# Side-chain swaps in an antibody Fv against a small CPxCG-related zinc finger protein

The target was a small CPxCG-related zinc finger protein: MAQDSDDGPSVPIVCDQCETTARVPLPELAETLEGHNDRLHDGEERAVVDPAVADSLADLIADDLGLLDGA

The starting Fv, with heavy (H:) and light (L:) chains each numbered sequentially and unprefixed residues reserved for the target, was: VH: EVQLVESGGGLVQPGGSLRLSCAASGYTFSTYNMHWVRQAPGKGLEWIGGIFTRIGIAIFSPKFKGRFTISADTSKNTAYLQMNSLRAEDTAVYYCARSESEFYFDYWGQGTLVTVSS VL: DIQMTQSPSSLSASVGDRVTITCRASSSDSNNYLHWYQQKPGKAPKLLIYSTSSLQSGVPSRFSGSRSGTDFTLTISSLQPEDFATYYCQQYIRSVRTLTFGQGTKVEIK

In silico complex, binder last:
């Protein structure tokens, strides 16, 4: 992880099956979820955004559409 | 060939609930976002909301936030619109539409009719 | 409340005519990302122009899009029989966190 990266909000993710949590910068969120799920869960969506922050994240995304791009 | 197929429309009483499905094929589902747009008879197009399929996060038009929810199941290449507390003014054809960045809709489904009537 | 004003609401034209449809954002918050759709009765909308002026694959070159200030224009250089339809503009408006369509312009045969 870059030592001095402050590129916006950090998003908590959880995986119940691995019993892990992590905080991920928003620009890395999709890749991090996909990487975890591909490597550890055969592509099943076991790692997710922490449900406790899903609504707050949706509001943040709606304020700044440049934060997440589709392909 | 990209195809989007909506299903689950029908007649429902006021106050009722209905779940619509949008089955996608012909592309990698998670690389595009999915949106729901409706059109009341004789009226224009109205955006309901969308889901960022890669992260499972939905955004909504302020008008619909709280009554409607959007979800996706990437293992089934399907997006869903859950509609609750339906009213007569929710009668419309409901479309799903795929988006790239900047939220333009390059492919649309055929639409499914929802009629809310006593 | 941010709305797009699309004009005219309807027009009558003949095959071969040049047709111009305008969409104006009601605030300065919009950017270059306005899109145009065609809809025929009983069918879903079809994307024509994205990001103001980019022509969607498979759309005839007689369709073009442009911008002047807050006014966005769809032009059909020589109207064909298959172009009689309703046209919508669409934009995402960051300040109110909503994606909006214009009210539509119905192009009818004269």
């Amino acid at each position: 992880m870059a030592q001095d990266s402050d590129d916006g909000p950090s998003v908590p993710i959880v995986c119940d099956q691995c019993e892990t949590t992590a905080r991920v910068p928003l620009p890395e969120l999709a890749e991090t979820l996909e990487g975890h799920n591909d490597r550890l869960h055969d592509g099943e969506e076991r790692a997710v955004v922490d449900p406790a922050v899903a609504d707050s994240l949706a509001d943040l995304i709606a304020d700044d559409l440049g934060l997440l791009d589709g392909a | 060939e990209v195809q989007l197929v909506e299903s689950g429309g029908g007649l429902v009483q006021p106050g009722g609930s209905l779940r619509l499905s949008c089955a996608a094929s012909g592309y990698t589902f998670s690389t595009y976002n999915m949106h729901w747009v409706r059109q009341a008879p004789g009226k224009g197009l109205e955006w309901i909301g969308g889901i960022f399929t890669r992260i499972g996060i939905a955004i909504f038009s302020p008008k619909f936030k709280g009554r409607f929810t959007i979800s996706a199941d990437t293992s089934k290449n399907t997006a869903y619109l859950q509609m609750n507390s339906l009213r007569a003014e929710d009668t419309a054809v409901y479309y799903c539409a795929r988006s790239e960045s900047e939220f333009y809709f390059d492919y649309w489904g055929q639409g499914t009719l929802v009629t809310v009537s006593s | 409340d941010i709305q797009m004003t699309q004009s005219p609401s309807s027009l009558s034209a003949s095959v071969g005519d040049r047709v111009t449809i305008t969409c104006r954002a009601s605030s300065s918050d919009s950017n270059n990302y306005l899109h145009w759709y065609q809809q025929k009765p009983g069918k879903a909308p079809k994307l024509l122009i994205y990001s103001t002026s980019s022509l969607q694959s498979g759309v005839p070159s007689r369709f073009s899009g442009s911008r002047s200030g807050t006014d966005f224009t769809l032009t059909i250089s020589s109207l064909q029989p298959e172009d009689f339809a309703t046209y919508y503009c669409q934009q995402y408006i960051r300040s109110v966190r909503t994606l909006t369509f214009g009210q539509g312009t119905k192009v009818e045969i004269k």

All structures and binding effects here are model predictions, and experiments might show something different.

Trial 1. Let's talk about H:F103L in CDR-H3, where the phenylalanine rested against the target's Leu65. The swap was predicted to help binding and became the current lead. Leucine kept the same contact, so an aromatic ring seemed unnecessary, though the contacts did not explain the gain.

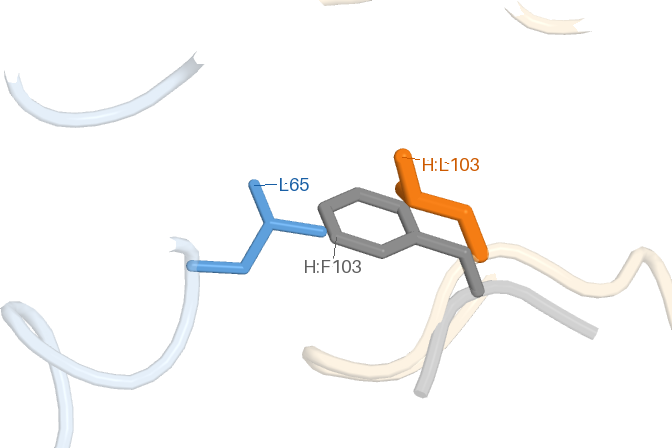
H:F103L is shown beside Leu65, with the old side chain gray, the new one orange and target residues blue. In every panel, a dashed line is a polar contact in that particular model; a bond that most other predictions lack is treated as absent in the text.

Trial 2. H:I57D replaced a CDR-H2 isoleucine nestled among Val49, Ala54, Leu57, Ala58 and Ile61. Relative to the current lead, it greatly weakened the predicted association. No reliable bound structure emerged. A carboxylate would probably pay heavily for shedding water in such a nonpolar patch.

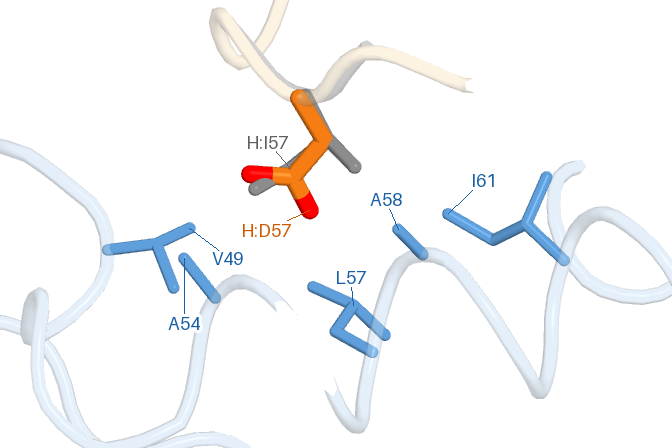
H:I57D is laid onto the earlier design's pose, among Val49, Ala54, Leu57, Ala58 and Ile61.

Trial 3. H:F52I removed a CDR-H2 ring that lay against Ile61 and Leu68. The variant's predicted engagement faded sharply, and it could not be placed with confidence. Isoleucine is also hydrophobic, but its shorter, branched shape may not have spanned the same surface.

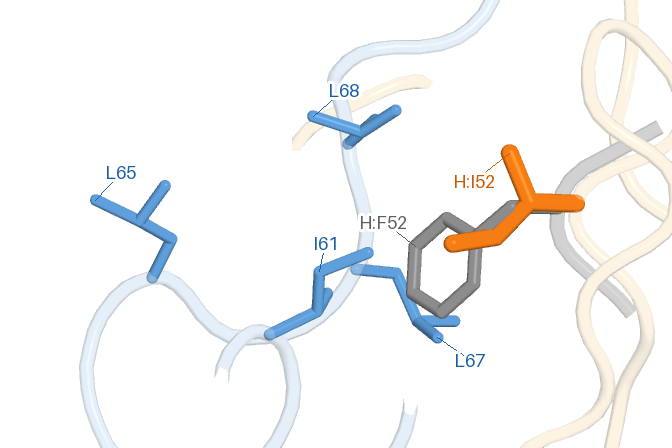
H:F52I is shown with Ile61, Leu65, Leu67 and Leu68.

Trial 4. Next came L:Y92F in CDR-L3, where tyrosine hydrogen-bonded to the Ala62 backbone and leaned on Leu65. It was predicted to hurt binding. Phenylalanine touched both residues but lacked the hydrogen bond, and H:Ile59 lost its contact with Ala62. The hydroxyl probably helped seat this stretch of target helix.

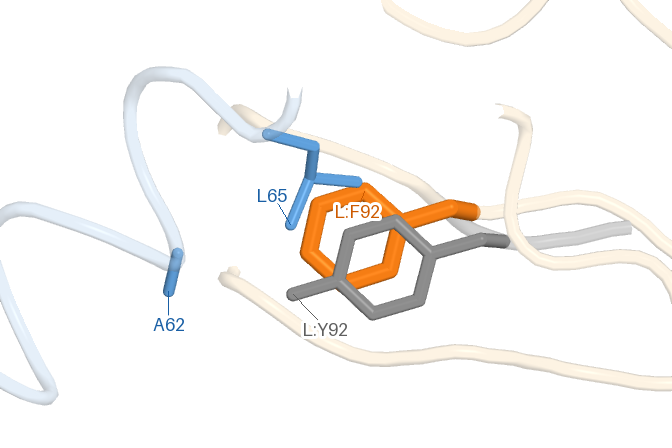
L:Y92F is shown beside Ala62 and Leu65.

Trial 5. H:I59M changed a CDR-H2 isoleucine that sat against Ala58 and Ala62. Compared with the current lead, the modelled association was much weaker, with no dependable pose. These alanines offer a shallow surface that may suit a compact side chain better than a long, flexible methionine.

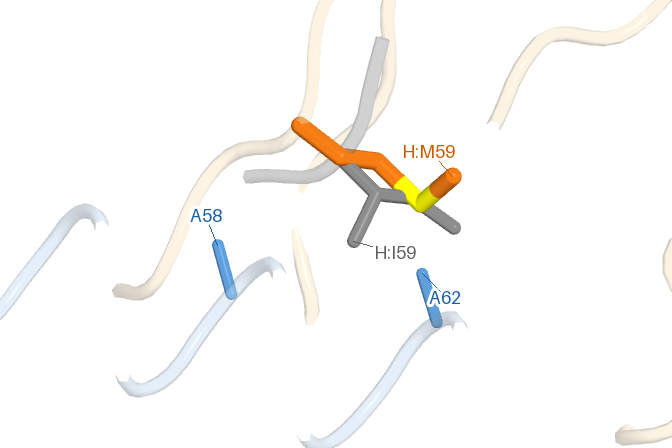
H:I59M is shown beside Ala58 and Ala62.

Trial 6. H:R54Y took out a CDR-H2 arginine that touched Ala30 and formed a salt bridge with Glu34. Predicted engagement fell steeply, and the binding geometry was left uncertain. Tyrosine could not replace the charge, and its rigid ring may also have fitted poorly against the helix.

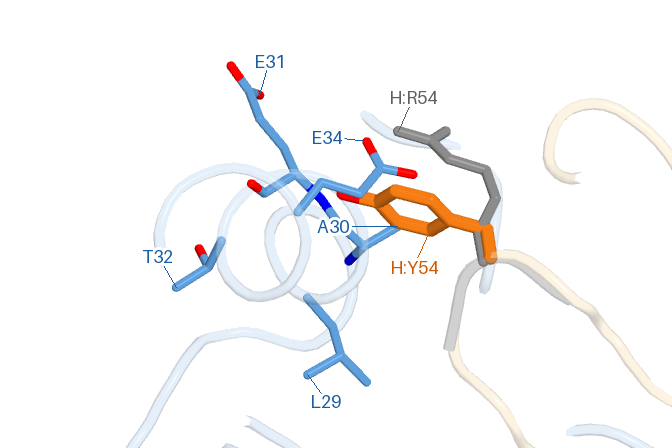
H:R54Y is laid onto the earlier design's pose, near Leu29, Ala30, Glu31, Thr32 and Glu34.

Trial 7. Consider H:I57P, again at the isoleucine in the nonpolar patch around Leu57 and Ile61. It was predicted to hurt binding badly and gave no trustworthy complex. Proline likely filled less of the patch, and its constrained backbone may have distorted the loop.

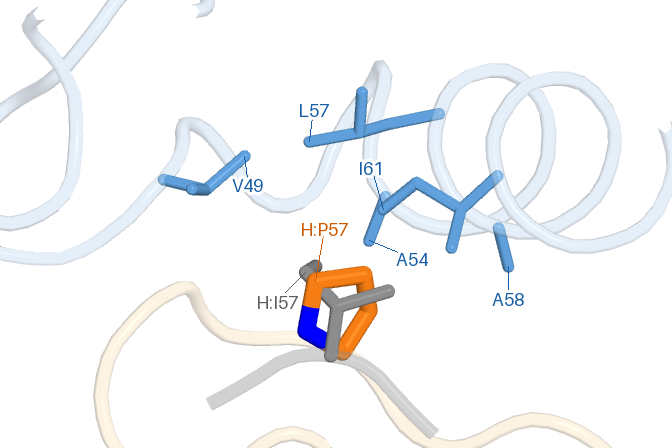
H:I57P is laid onto the earlier design's pose, among Val49, Ala54, Leu57, Ala58 and Ile61.

Trial 8. L:R94W replaced a CDR-L3 arginine that rested against Asp63 without a salt bridge. Relative to the current lead, it severely weakened the computed association. With no reliable pose the cause was unclear, though the broad indole may have been hard to accommodate.

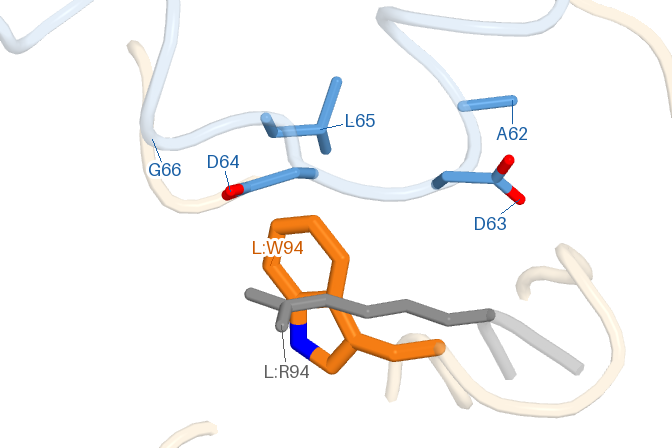
L:R94W is shown with Ala62, Asp63, Asp64, Leu65 and Gly66.

Trial 9. L:R97Y changed another CDR-L3 arginine, which touched Asp59 and Ala62 and formed salt bridges with Asp59 and Asp63. The variant's predicted engagement faded. Tyrosine contacted Ala62 and hydrogen-bonded to Asp63, while H:Ile55 lost touch with Leu68. A neutral hydrogen bond was apparently a poor substitute for a positive charge between the aspartates.

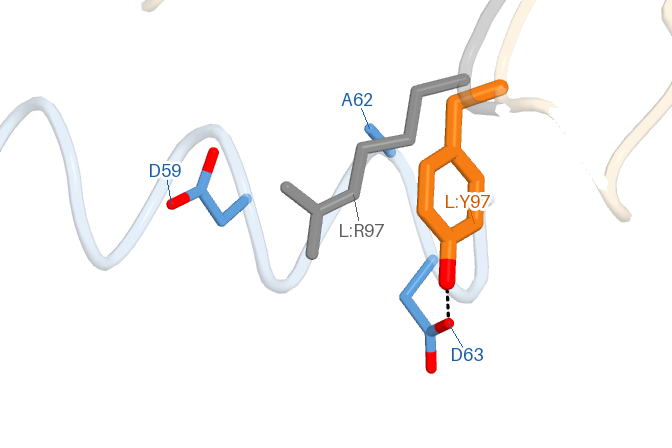
L:R97Y is shown with Asp59, Ala62 and Asp63.

Trial 10. Let's turn to H:I57Y, at the isoleucine contacting Val49, Ala54, Leu57, Ala58 and Ile61. It was predicted to hurt binding greatly, and no convincing pose was found. Tyrosine was probably too bulky for a site that seemed to select for shape as well as hydrophobicity.

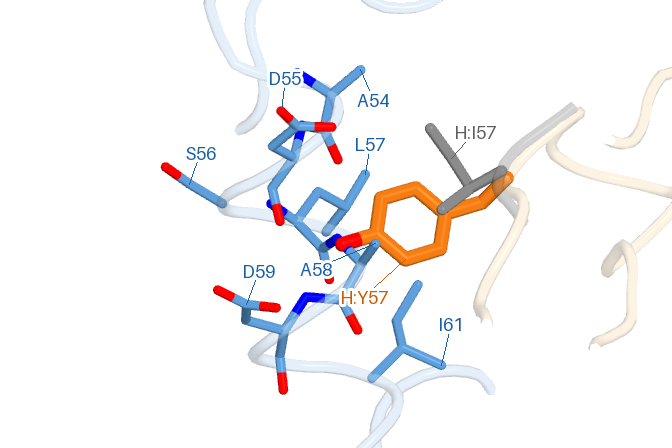
H:I57Y is laid onto the earlier design's pose, beside Ala54 through Asp59 and Ile61.

Trial 11. H:I55L altered a CDR-H2 isoleucine tucked against Leu29, Ala30, Leu33 and Leu68. Against the current lead, the predicted association was far weaker, and the complex could not be modelled confidently. The swap only moves a methyl branch, which suggested a tight fit or a loop that depends on beta-branching.

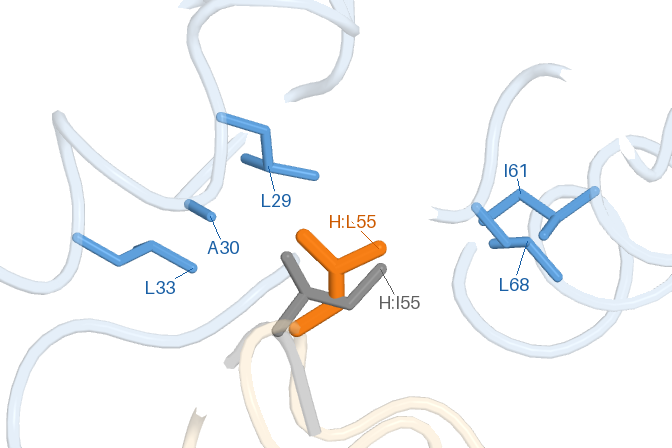
H:I55L is shown among Leu29, Ala30, Leu33, Ile61 and Leu68.

Trial 12. H:R54K returned to the arginine that touched Ala30 and paired with Glu34. The variant's modelled engagement declined. Lysine kept the Ala30 contact but made no salt bridge, and framework H:Thr74 no longer packed against Glu45. Charge alone seemed insufficient, perhaps because pairing with Glu34 needed arginine's reach and forked tip.

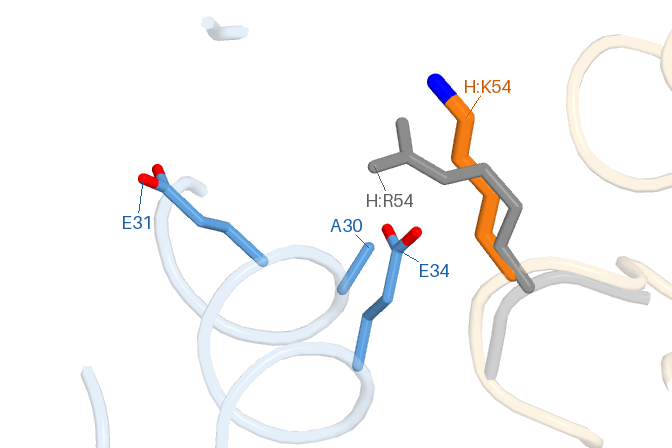
H:R54K is shown with Ala30, Glu31 and Glu34.

Trial 13. Now take L:R94Y, at the arginine resting on Asp63. It was predicted to help binding and joined H:F103L in the current lead. Tyrosine lay along Asp63, Asp64 and Leu65 and hydrogen-bonded to the Leu65 backbone. Since tryptophan had fared so poorly, the gain probably reflected this particular ring and hydroxyl more than aromatic bulk.

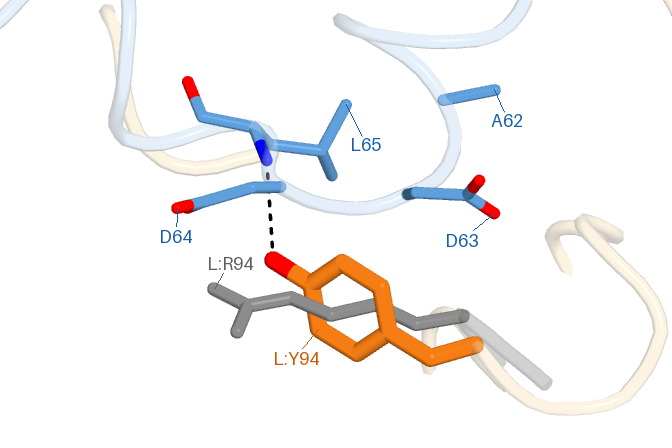
L:R94Y is shown with Ala62, Asp63, Asp64 and Leu65.

Trial 14. H:S101R replaced a CDR-H3 serine that hydrogen-bonded to Asp69. Relative to the current lead, it left the predicted association about the same and was not carried forward. Arginine lay against Asp69 and formed a salt bridge, but the cost of ordering and desolvating it may have cancelled the benefit.

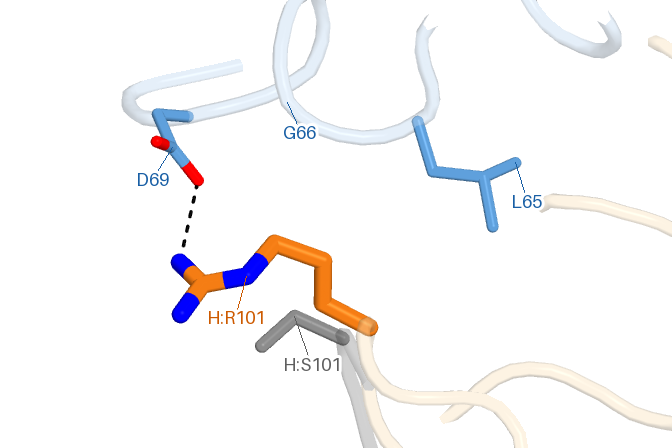
H:S101R is shown with Leu65, Gly66 and Asp69.

Trial 15. H:R54V again replaced the arginine contacting Ala30 and Glu34. The variant's predicted engagement faded. Valine touched both residues, and H:Ser30 gained a hydrogen bond to Glu34, but this apparently did not make up for the salt bridge. Every replacement tried here had given up arginine's guanidinium, and each did worse.

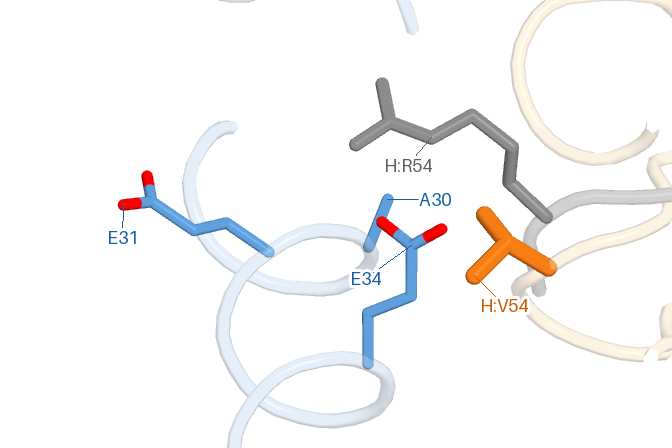
H:R54V is shown with Ala30, Glu31 and Glu34.

Trial 16. Let's look at L:Y94F, at the tyrosine that covered Asp63, Asp64 and Leu65 and bonded to the Leu65 backbone. It was predicted to hurt binding severely. Phenylalanine kept the packing and lost the hydrogen bond, which pointed to the hydroxyl as the key to tyrosine's advantage.

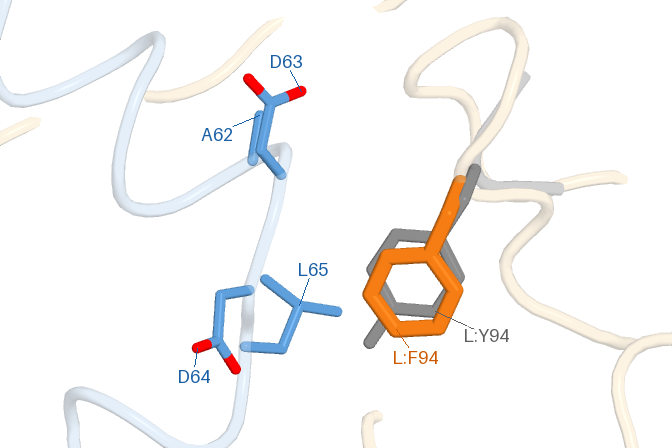
L:Y94F is shown with Ala62, Asp63, Asp64 and Leu65.

Trial 17. H:I57Y was tried again, now with L:Tyr94 present and the isoleucine still in its patch around Leu57 and Ile61. Relative to the current lead, it greatly weakened the modelled association, once more without a credible pose. The light-chain change evidently could not offset what was probably a poor steric fit.

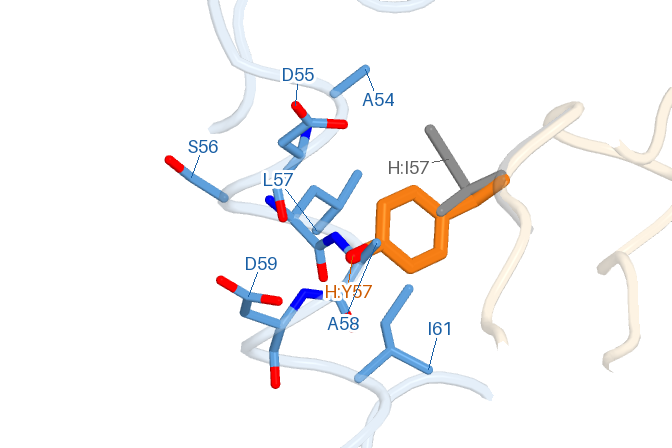
H:I57Y is laid onto the earlier design's pose, with Ala54 through Asp59 and Ile61 drawn.

Trial 18. H:S30R changed a CDR-H1 serine that only grazed Glu34. The variant's predicted engagement intensified, and it became the current lead. Arginine lay along Glu34 and reached Asp38 to form a salt bridge, while L:Arg97 lost its packing against Asp59 but kept that salt bridge. The gain likely came from engaging an unused acidic residue with little to give up.

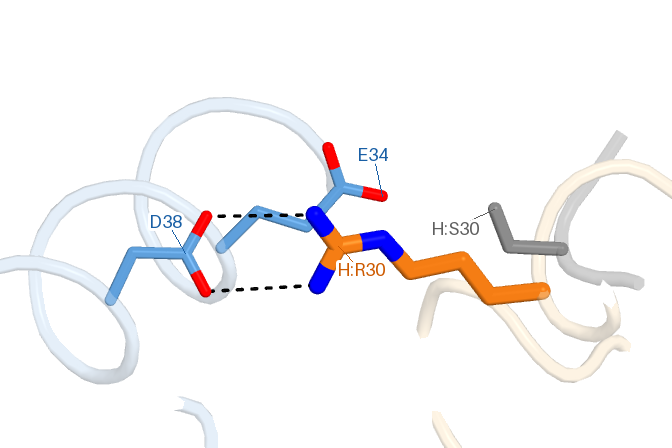
H:S30R is shown beside Glu34 and Asp38.

The best design combined H:S30R+H:F103L+L:R94Y. It was predicted to bind far better than the starting Fv, with moderate confidence in its modelled interface.

Its sequence was: VH: EVQLVESGGGLVQPGGSLRLSCAASGYTFRTYNMHWVRQAPGKGLEWIGGIFTRIGIAIFSPKFKGRFTISADTSKNTAYLQMNSLRAEDTAVYYCARSESELYFDYWGQGTLVTVSS VL: DIQMTQSPSSLSASVGDRVTITCRASSSDSNNYLHWYQQKPGKAPKLLIYSTSSLQSGVPSRFSGSRSGTDFTLTISSLQPEDFATYYCQQYIYSVRTLTFGQGTKVEIK

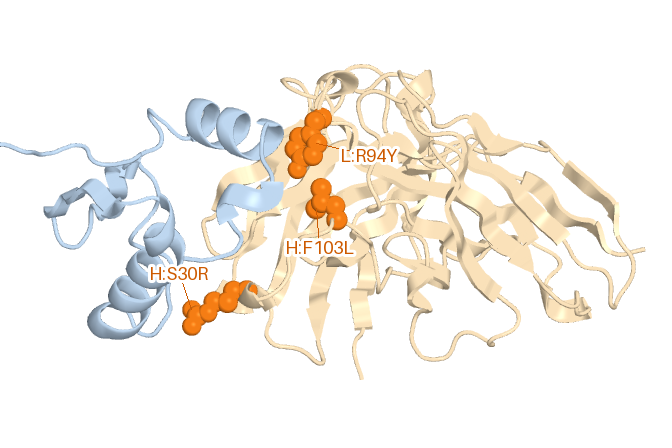
The final complex is shown with the target pale blue, the binder pale orange and the side chains that differ from the start as orange spheres.

The predictions favored a closely fitted hydrophobic core in CDR-H2: H:Phe52 against Ile61 and Leu68, H:Ile55 against Leu29, Ala30, Leu33 and Leu68, H:Ile57 in the patch around Leu57, and H:Ile59 over Ala58 and Ala62. Every swap tried at these positions fared far worse, even conservative ones. In CDR-H3, leucine at H:103 suited Leu65 better than phenylalanine.

Around that core, they favored arginines facing acidic side chains: H:Arg30 with Asp38, H:Arg54 with Glu34, and L:Arg97 with Asp59 and Asp63. A new salt bridge was no guarantee, as the one to Asp69 brought no clear gain. Tyrosines at L:92 and L:94 were preferred, with hydroxyls reaching the backbone of Ala62 and Leu65. The framework contacts of H:Lys65 with Asp59 and H:Thr74 with Glu45 went untested, as did the possible repulsion between H:Asp73 and Glu45.

On these predictions, a binder should avoid charge, proline or extra bulk at H:57, reshaping the other CDR-H2 hydrophobic residues, replacing H:Arg54 (even with lysine) or L:Arg97, and removing either tyrosine hydroxyl.